User: A loop phenylalanine sits at the heart of a site on this DUF7668 domain-containing protein. How does the starting nanobody engage it?

Target: MNDNLKSLYDEGPQAIPSIWRNTIFEIVEACKNYDIGSYNQIKGIVSIDTDNFEEIISDINTYGEFLISLPDQTWESSQCIWKGDSCWHVFIDLFTISEGKSDLILFLTVEIDKNNSFSFNVNNFYVP

Starting nanobody: EVQLVESGGGLVQAGGSLRLSCVASGITIGNDLMAWYRQPPGNERDWVATIQFDRTKYADSVKGRFTVSRDNAKNTLYLQMNSLEPEDTATYYCWDDNNGIWGQGTLVTVSS

Here is the predicted structure of the unmutated complex.
Amino acid sequence: MNDNLKSLYDEGPQAIPSIWRNTIFEIVEACKNYDIGSYNQIKGIVSIDTDNFEEIISDINTYGEFLISLPDQTWESSQCIWKGDSCWHVFIDLFTISEGKSDLILFLTVEIDKNNSFSFNVNNFYVP
Amino acid sequence: EVQLVESGGGLVQAGGSLRLSCVASGITIGNDLMAWYRQPPGNERDWVATIQFDRTKYADSVKGRFTVSRDNAKNTLYLQMNSLEPEDTATYYCWDDNNGIWGQGTLVTVSS
């Protein structure tokens, strides 16, 4: 049951644990559809207000390509990094309709609380 | 049953026009991210055009010649193809990303 959890605390990049993957899929789906309502209903999400959601969407629009639903291929290359203080930085490779795998990255933060529940907070979309 | 069905393909001379239709059933296409792809004989499937909400984008090879649009009352996506060239010969496919489904394709042959 904890097959990915011990390695999550190792130094350096780690694969995205399977227990986060559905939540991350839902995050990308809501963002690609510009749907703050669906976004704020995601289990474990740190809620976002309209102004901050528009900033996130502006990052996507500035990139100028159409995000597609997150394919399973992303799990082969996407990474998370333990930062201490109950926190991971998570970097998700994204896919667009015209490019396939894109230069655009989703950066989010995952935190674990004392009850071993995860919360997810989107930082931004960017090109490294 | 959820499906996309393309029609409107056929044989046309270079310089001609065709309008492809993609009729959805079992879903409402609404503002979905939808796209046209084409697969030339013996080649990989290539992206042609995308629509999401009112936003459209085109492959460089078709800009100014092709127009993607949709009619939500008819639950139909269109591709208007003008100034056709032999290089446009392909099977054209409709894709709905929100529902993860492809149509079965319609063949377009452009003769010189």
């Amino acid at each position: 049951m904890n097959d990915n959890l011990k390695s999550l605390y190792d130094e350096g990049p780690q694969a995205i644990p399977s227990i986060w993957r559905n939540t991350i899929f839902e995050i990308v789906e809501a963002c690609k559809n510009y749907d703050i309502g669906s976004y704020n209903q995601i289990k474990g999400i740190v809620s976002i207000d309209t102004d901050n959601f528009e900033e996130i969407i502006s990052d996507i629009n500035t990139y100028g390509e159409f995000l597609i639903s997150l394919p399973d291929q992303t799990w082969e290359s996407s990474q998370c990094i333990w930062k201490g203080d109950s926190c991971w930085h998570v970097f998700i490779d994204l896919f667009t309709i015209s490019e396939g795998k894109s230069d655009l990255i989703l950066f989010l933060t995952v935190e674990i609380d004392k009850n071993n529940s995860f919360s997810f907070n989107v930082n931004n979309f960017y090109v490294p | 049953e959820v499906q996309l069905v393309e029609s409107g393909g056929g044989l046309v001379q270079a310089g001609g026009s065709l309008r492809l239709s993609c009729v959805a059933s079992g879903i409402t296409i609404g503002n979905d991210l939808m796209a046209w792809y084409r697969q030339p004989p013996g080649n990989e499937r290539d992206w042609v055009a995308t629509i999401q909400f009112d936003r459209t984008k085109y492959a460089d090879s078709v800009k100014g010649r092709f127009t993607v649009s949709r009619d939500n009352a008819k639950n139909t996506l269109y591709l208007q193809m003008n100034s056709l060239e032999p290089e446009d010969t392909a099977t054209y496919y409709c894709w709905d990303d929100n529902n993860g489904i492809w149509g079965q394709g319609t063949l377009v042959t452009v003769s010189s």

Expert: Every structure and effect here is predicted, and none is measured. Numbering runs sequentially along each chain, not by an antibody scheme.

That phenylalanine, target Phe66, meets binder Leu33, Thr50, Gln52, Arg55 and Lys57. Nearby, target Ile97 lies against binder Leu33, Trp47 and Thr50, while binder Asp97 and Asn98 make polar contacts with target Lys32. Each mutant is built on and compared with the reference, the best design so far.

User: Would swapping the reference for the A35I mutant improve our hit?

Expert: No, it is a large predicted setback. Binder Ala35, in CDR1, only grazes target Ile97, and with isoleucine no reliable bound arrangement emerges. There may be too little room for a branched side chain.

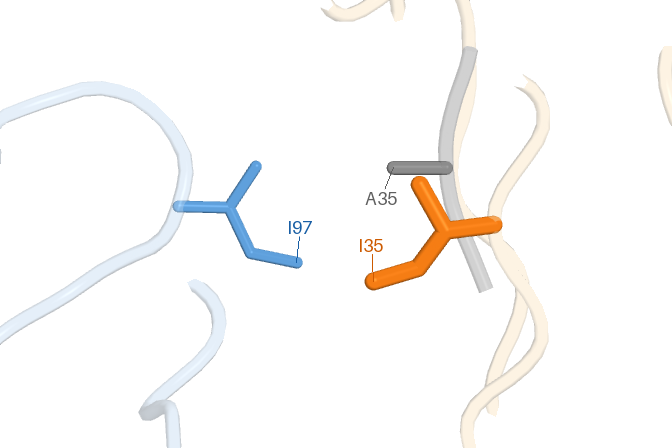
A35I beside target Ile97, with the old side chain gray, the new one orange and the target blue. Dashes in these pictures mark polar contacts in a single prediction; the description keeps to bonds found in a majority of the models.

User: If the binder carried D97T, would binding get stronger?

Expert: No, it is expected to weaken sharply. Binder Asp97, in CDR3, forms a salt bridge with target Lys32, rests against Ile68 and hydrogen-bonds to the backbone and side chain of Ser69. The mutant cannot be placed with confidence, plausibly because neutral threonine cannot replace the carboxylate in that network.

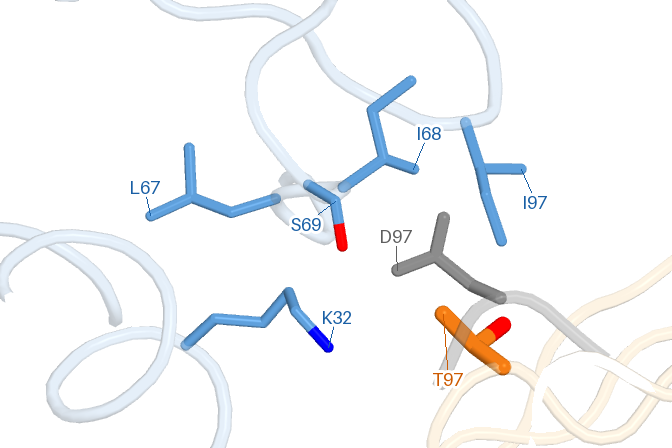
D97T with target Lys32, Ile68 and Ser69.

User: How does T50R alter the interaction?

Expert: The predicted interaction is greatly diminished. Binder Thr50, in CDR2, nestles against target Phe66 and Ile97. Arginine leaves the binding mode uncertain, and is probably too long and too charged for this hydrophobic spot.

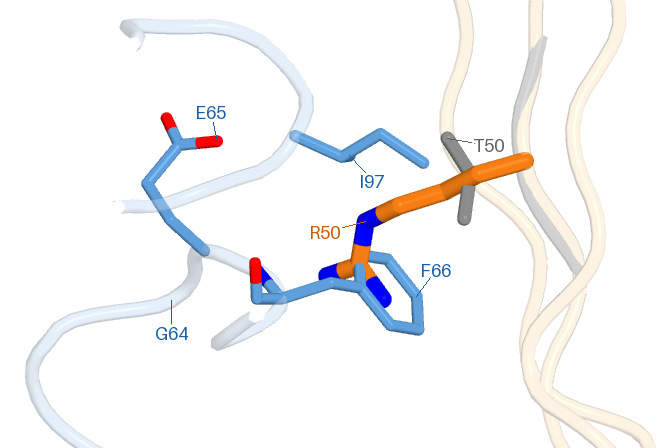
T50R overlaid on the earlier design's pose, near target Phe66 and Ile97.

User: Should A35P with Q52K be considered a gain-of-binding mutant?

Expert: No, it is predicted to lose binding. Binder Ala35 has only its light touch on target Ile97, while Gln52, in CDR2, hydrogen-bonds to the target's Lys32 backbone and leans on Phe66. The new contacts are uncertain. Proline could distort the strand, or lysine could be repelled by target Lys32, but their effects are not separated.

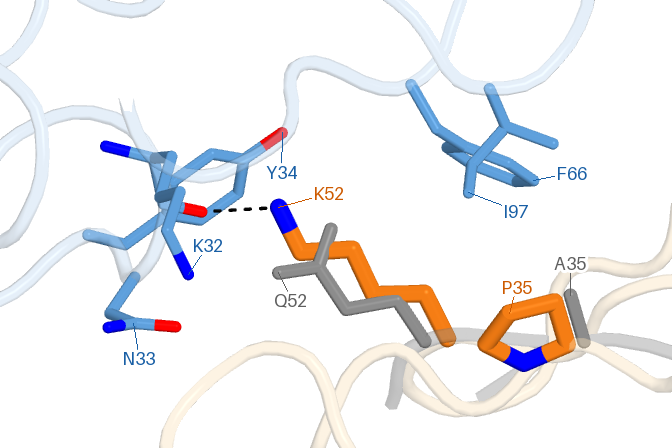
Q52K and A35P with target Lys32, Phe66 and Ile97.

User: Would a mutant with R55Y and K57S improve on the reference?

Expert: No, the computed result is a major setback. In CDR2, binder Arg55 hydrogen-bonds to target Asn61, binder Lys57 forms a salt bridge with target Glu65, and both flank Phe66. The mutant has no dependable pose. Removing both positive charges near a glutamate may be costly, though neither mutation can be singled out.

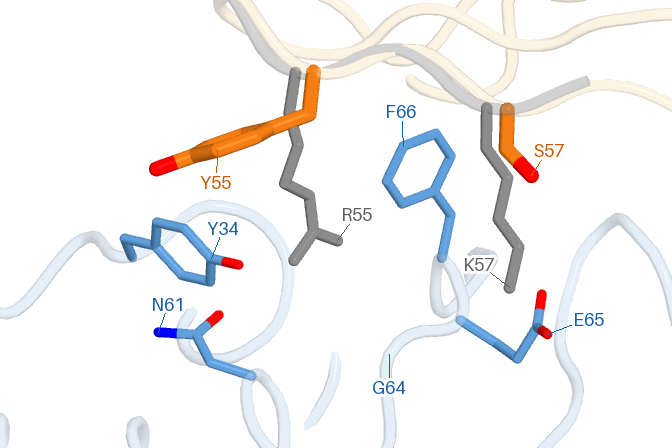
R55Y and K57S with target Asn61, Glu65 and Phe66.

User: With L33I and R55K, would binding get stronger?

Expert: No, modelled binding weakens greatly. Binder Leu33, in CDR1, covers target Phe66 and Ile97, and binder Arg55 reaches target Asn61. Both mutations are conservative, yet no convincing complex results. Isoleucine's earlier branching or the loss of arginine's guanidinium group could be responsible.

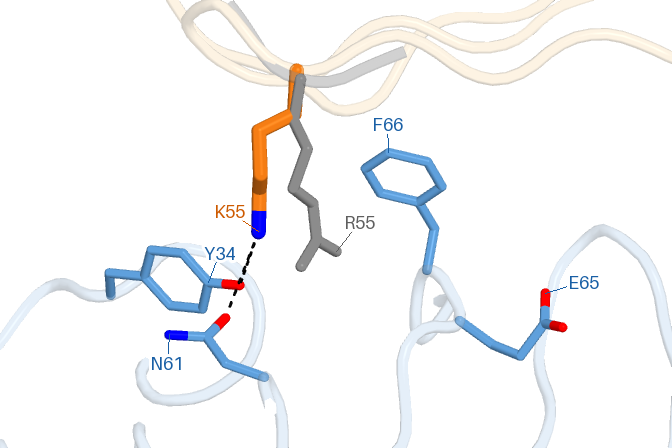
R55K with target Tyr34, Asn61, Glu65 and Phe66.

User: What do A35K and W95Y do to the interaction?

Expert: They diminish it severely in the prediction. Binder Ala35 sits just at the edge of target Ile97, and binder Trp95, in CDR3, has no persistent target contact. The mutant's placement is unresolved. A long, charged lysine beside Ile97 is a plausible problem, although the tyrosine may contribute.

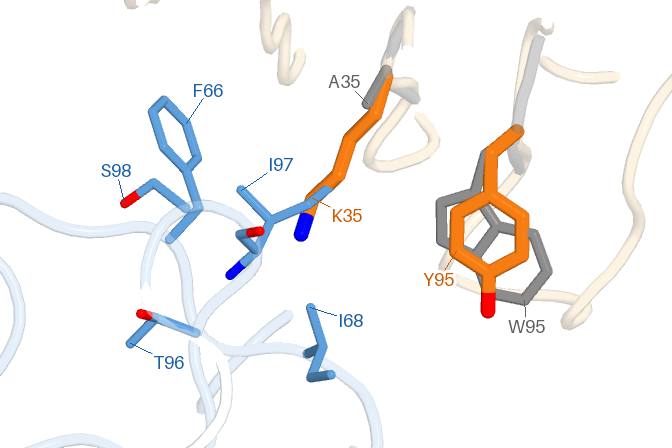
A35K and W95Y overlaid on the earlier design's pose, near target Phe66, Ile97 and Ser98.

User: Does L33V with W95M count as a gain-of-binding mutant?

Expert: Yes, it gains predicted binding and becomes the reference. Where binder Leu33 meets target Phe66 and Ile97, the shorter Val33 meets Lys32 and Ile97. Binder Met95 brushes target Ile97, which the tryptophan does not steadily reach. A smaller residue at binder position 33 may fit better, but the gain belongs to the pair.

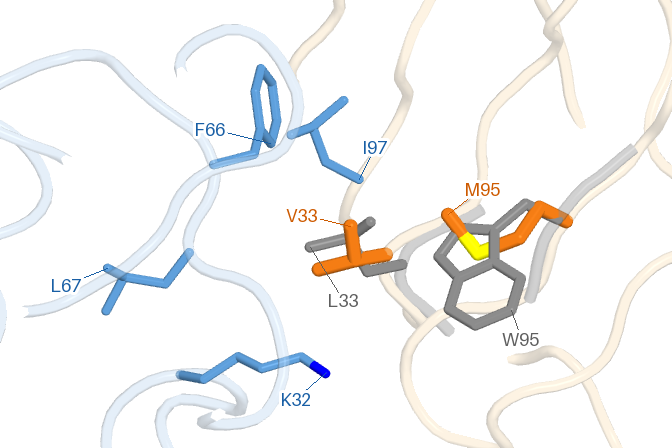
L33V and W95M with target Lys32, Phe66 and Ile97.

User: Would swapping this reference for the F53W mutant improve our hit?

Expert: No, it is a predicted setback. Binder Phe53, in CDR2, lies against target Asn33 and Tyr34, whereas tryptophan keeps only Tyr34. The larger ring seems to match this surface less well.

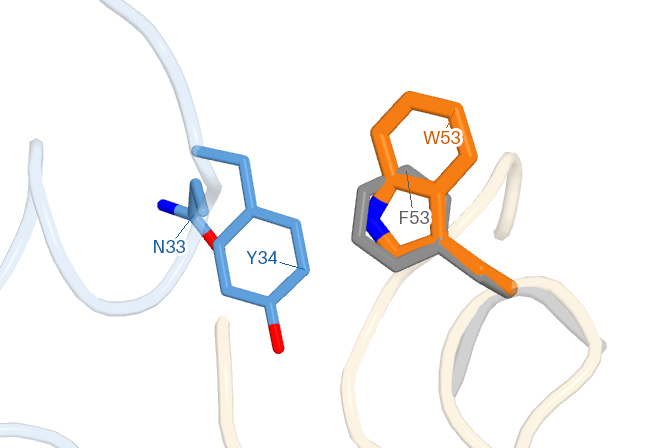
F53W with target Asn33 and Tyr34.

User: If the binder carried R55G, would it bind more strongly?

Expert: No, it is expected to bind far more weakly. In this reference, binder Arg55 hydrogen-bonds to the backbone of target Glu65 and lies along Phe66. The glycine mutant finds no trustworthy pose, perhaps because it lacks a side chain for either contact and loosens CDR2.

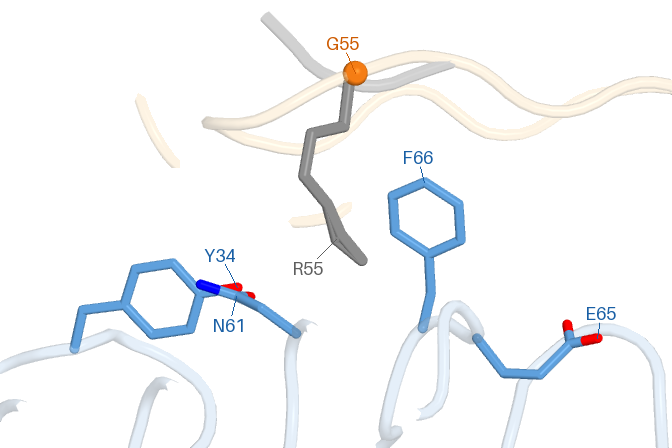
R55G overlaid on the earlier design's pose, near target Asn61, Glu65 and Phe66.

User: How do R55V and D97E alter the interaction?

Expert: The computed interaction is much diminished, with no clear bound geometry. Valine cannot supply binder Arg55's hydrogen bond to target Glu65. Glutamate keeps binder Asp97's charge, but its extra length may misalign it with target Lys32 and Ser69. Either could account for the loss.

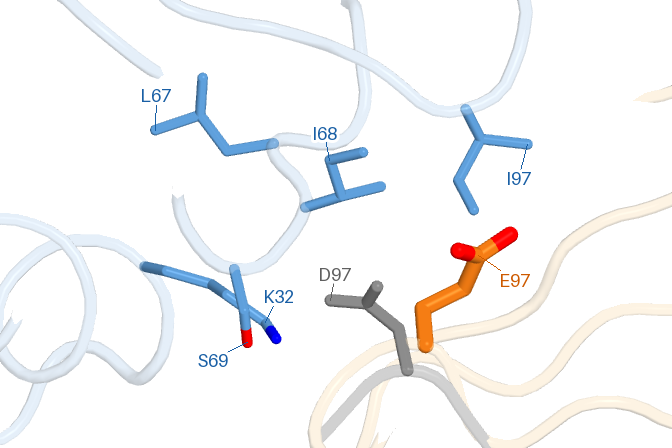
D97E overlaid on the earlier design's pose, near target Lys32, Ile68 and Ser69.

User: Should T50S be considered a gain-of-binding mutation?

Expert: Yes, it gains modelled binding, and joins Val33 and Met95 in the reference. Binder Ser50 keeps threonine's contacts with target Phe66 and Ile97. Elsewhere, binder Arg55 gains a hydrogen bond to target Asn61, and Met95 settles against target Ile97. Removing a methyl group may let the surfaces seat more closely.

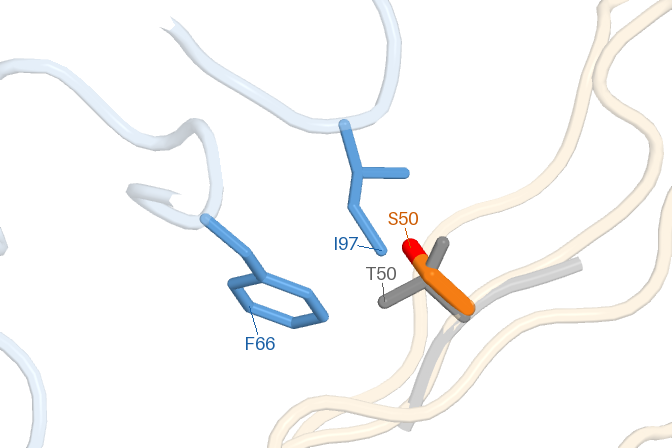
T50S with target Phe66 and Ile97.

User: Would the F53I mutant improve on that reference?

Expert: No, it is a large computed setback. Binder Phe53 and its isoleucine replacement both contact target Tyr34, so the contacts alone do not explain it. A flat phenyl ring may suit the tyrosine better than a branched chain does.

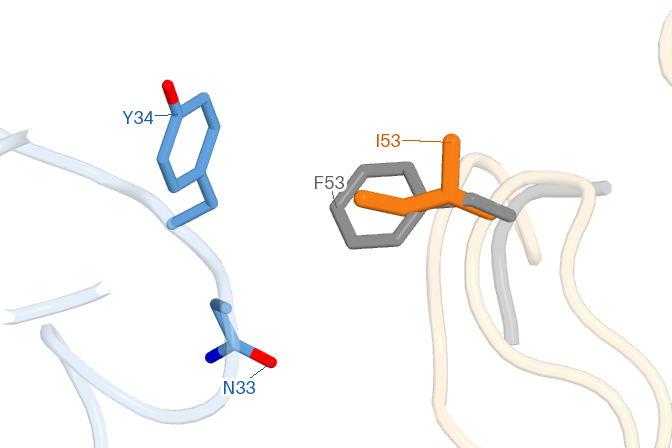
F53I with target Asn33 and Tyr34.

User: If the binder carried V33P and M95W, would binding get stronger?

Expert: Yes, it is predicted to strengthen, and this mutant becomes the reference. Binder Pro33 rests on target Lys32, as Val33 does, while the restored Trp95 gives up methionine's contact with target Ile97. The contacts offer no clear reason for the gain. Proline might stiffen CDR1, or tryptophan might support the nanobody's own fold.

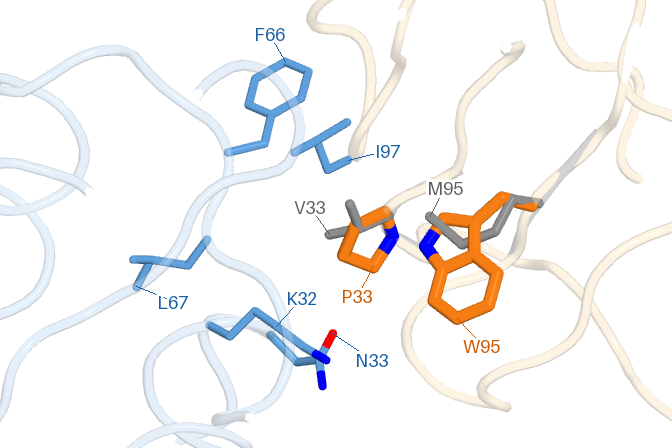
V33P and M95W with target Lys32, Phe66 and Ile97.

User: How does P33L change the interaction?

Expert: The modelled interaction is greatly diminished. Binder Leu33 trades proline's contact with target Lys32 for Phe66, Ile68 and Ile97, and binder Arg55 loses its hydrogen bond to target Asn61. Leucine's bulk may shift CDR2 out of position, so broader hydrophobic contact need not mean a better fit.

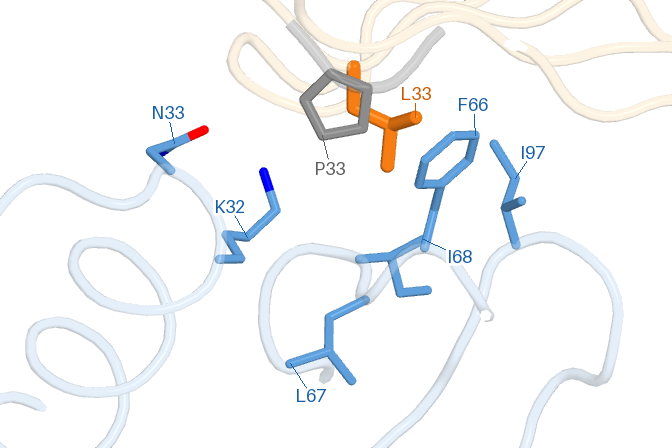
P33L with target Lys32, Phe66, Ile68 and Ile97.

User: Is I51T with D97S a gain-of-binding mutant?

Expert: No, it loses a great deal of predicted binding. Binder position 51, in CDR2, only skims target Phe66 with either residue. Binder Ser97 replaces aspartate's salt bridge and hydrogen bonds with faint contacts to target Lys32, Leu67, Ile68 and Ser69, and framework Trp47 comes away from target Ile97. The lost polar network is the likelier cause, though D97S is not tested alone.

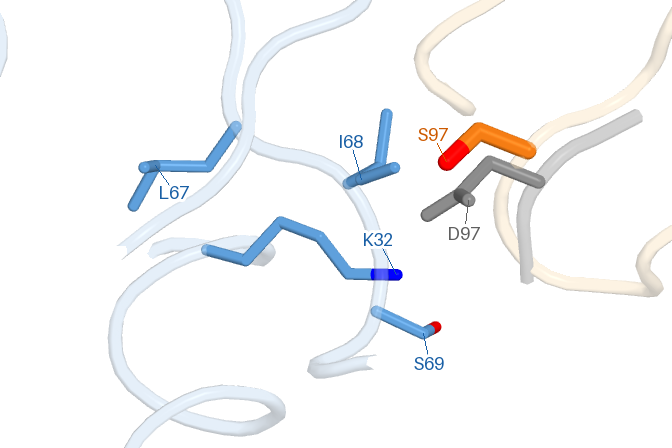
D97S with target Lys32, Leu67, Ile68 and Ser69.

User: Would swapping the reference for a mutant with F53G and R55N improve our hit?

Expert: No, the prediction is a major setback. Binder Gly53 loses phenylalanine's contact with target Tyr34. Binder Asn55 still meets target Phe66 but lacks arginine's hydrogen bonds to Tyr34 and Asn61, presumably because it is too short. Both losses may matter.

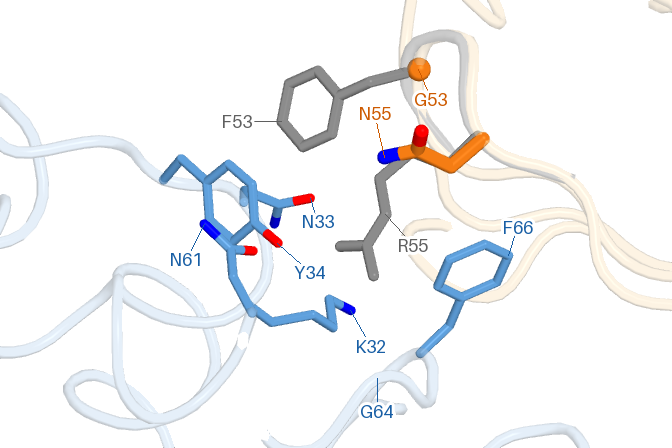
R55N and F53G with target Tyr34, Asn61 and Phe66.

User: Which design is best overall?

Expert: The reference produced by V33P and M95W, which is predicted to be far better than the start and has a confidently modelled interface. With Trp95 restored, its net mutations are L33P and T50S.

Final nanobody: EVQLVESGGGLVQAGGSLRLSCVASGITIGNDPMAWYRQPPGNERDWVASIQFDRTKYADSVKGRFTVSRDNAKNTLYLQMNSLEPEDTATYYCWDDNNGIWGQGTLVTVSS

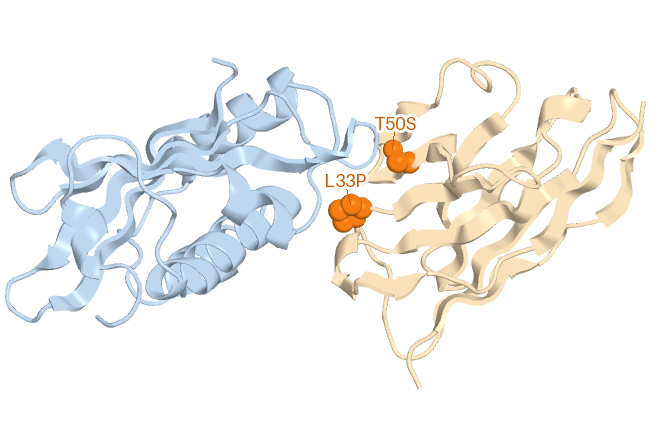
The whole final complex, with the target pale blue, the binder pale orange and side chains that differ from the start as orange spheres.

User: What does this target want from a binder?

Expert: The predictions favor compact residues at the center: binder Pro33 against target Lys32, Ala35 against target Ile97, and Ser50 against target Phe66 and Ile97. The framework helps, with Tyr37 hydrogen-bonding to the target's Ile97 backbone and Trp47 covering Ile97 and Ser98.

Around that center, they favor a phenyl ring at binder position 53 for target Tyr34, and long polar side chains along target Phe66. Of these, binder Gln52 hydrogen-bonds to the target's Lys32 backbone, Arg55 to its Tyr34 and Asn61, and Lys57 to its Gly64 backbone. In CDR3, they favor the short carboxylate of Asp97 for target Lys32 and Ser69, with binder Asn98 bonding to target Lys32 and Asn33.

They disfavor bulk at binder positions 33, 35 and 50, tryptophan or isoleucine at 53, and replacing Arg55 or Asp97.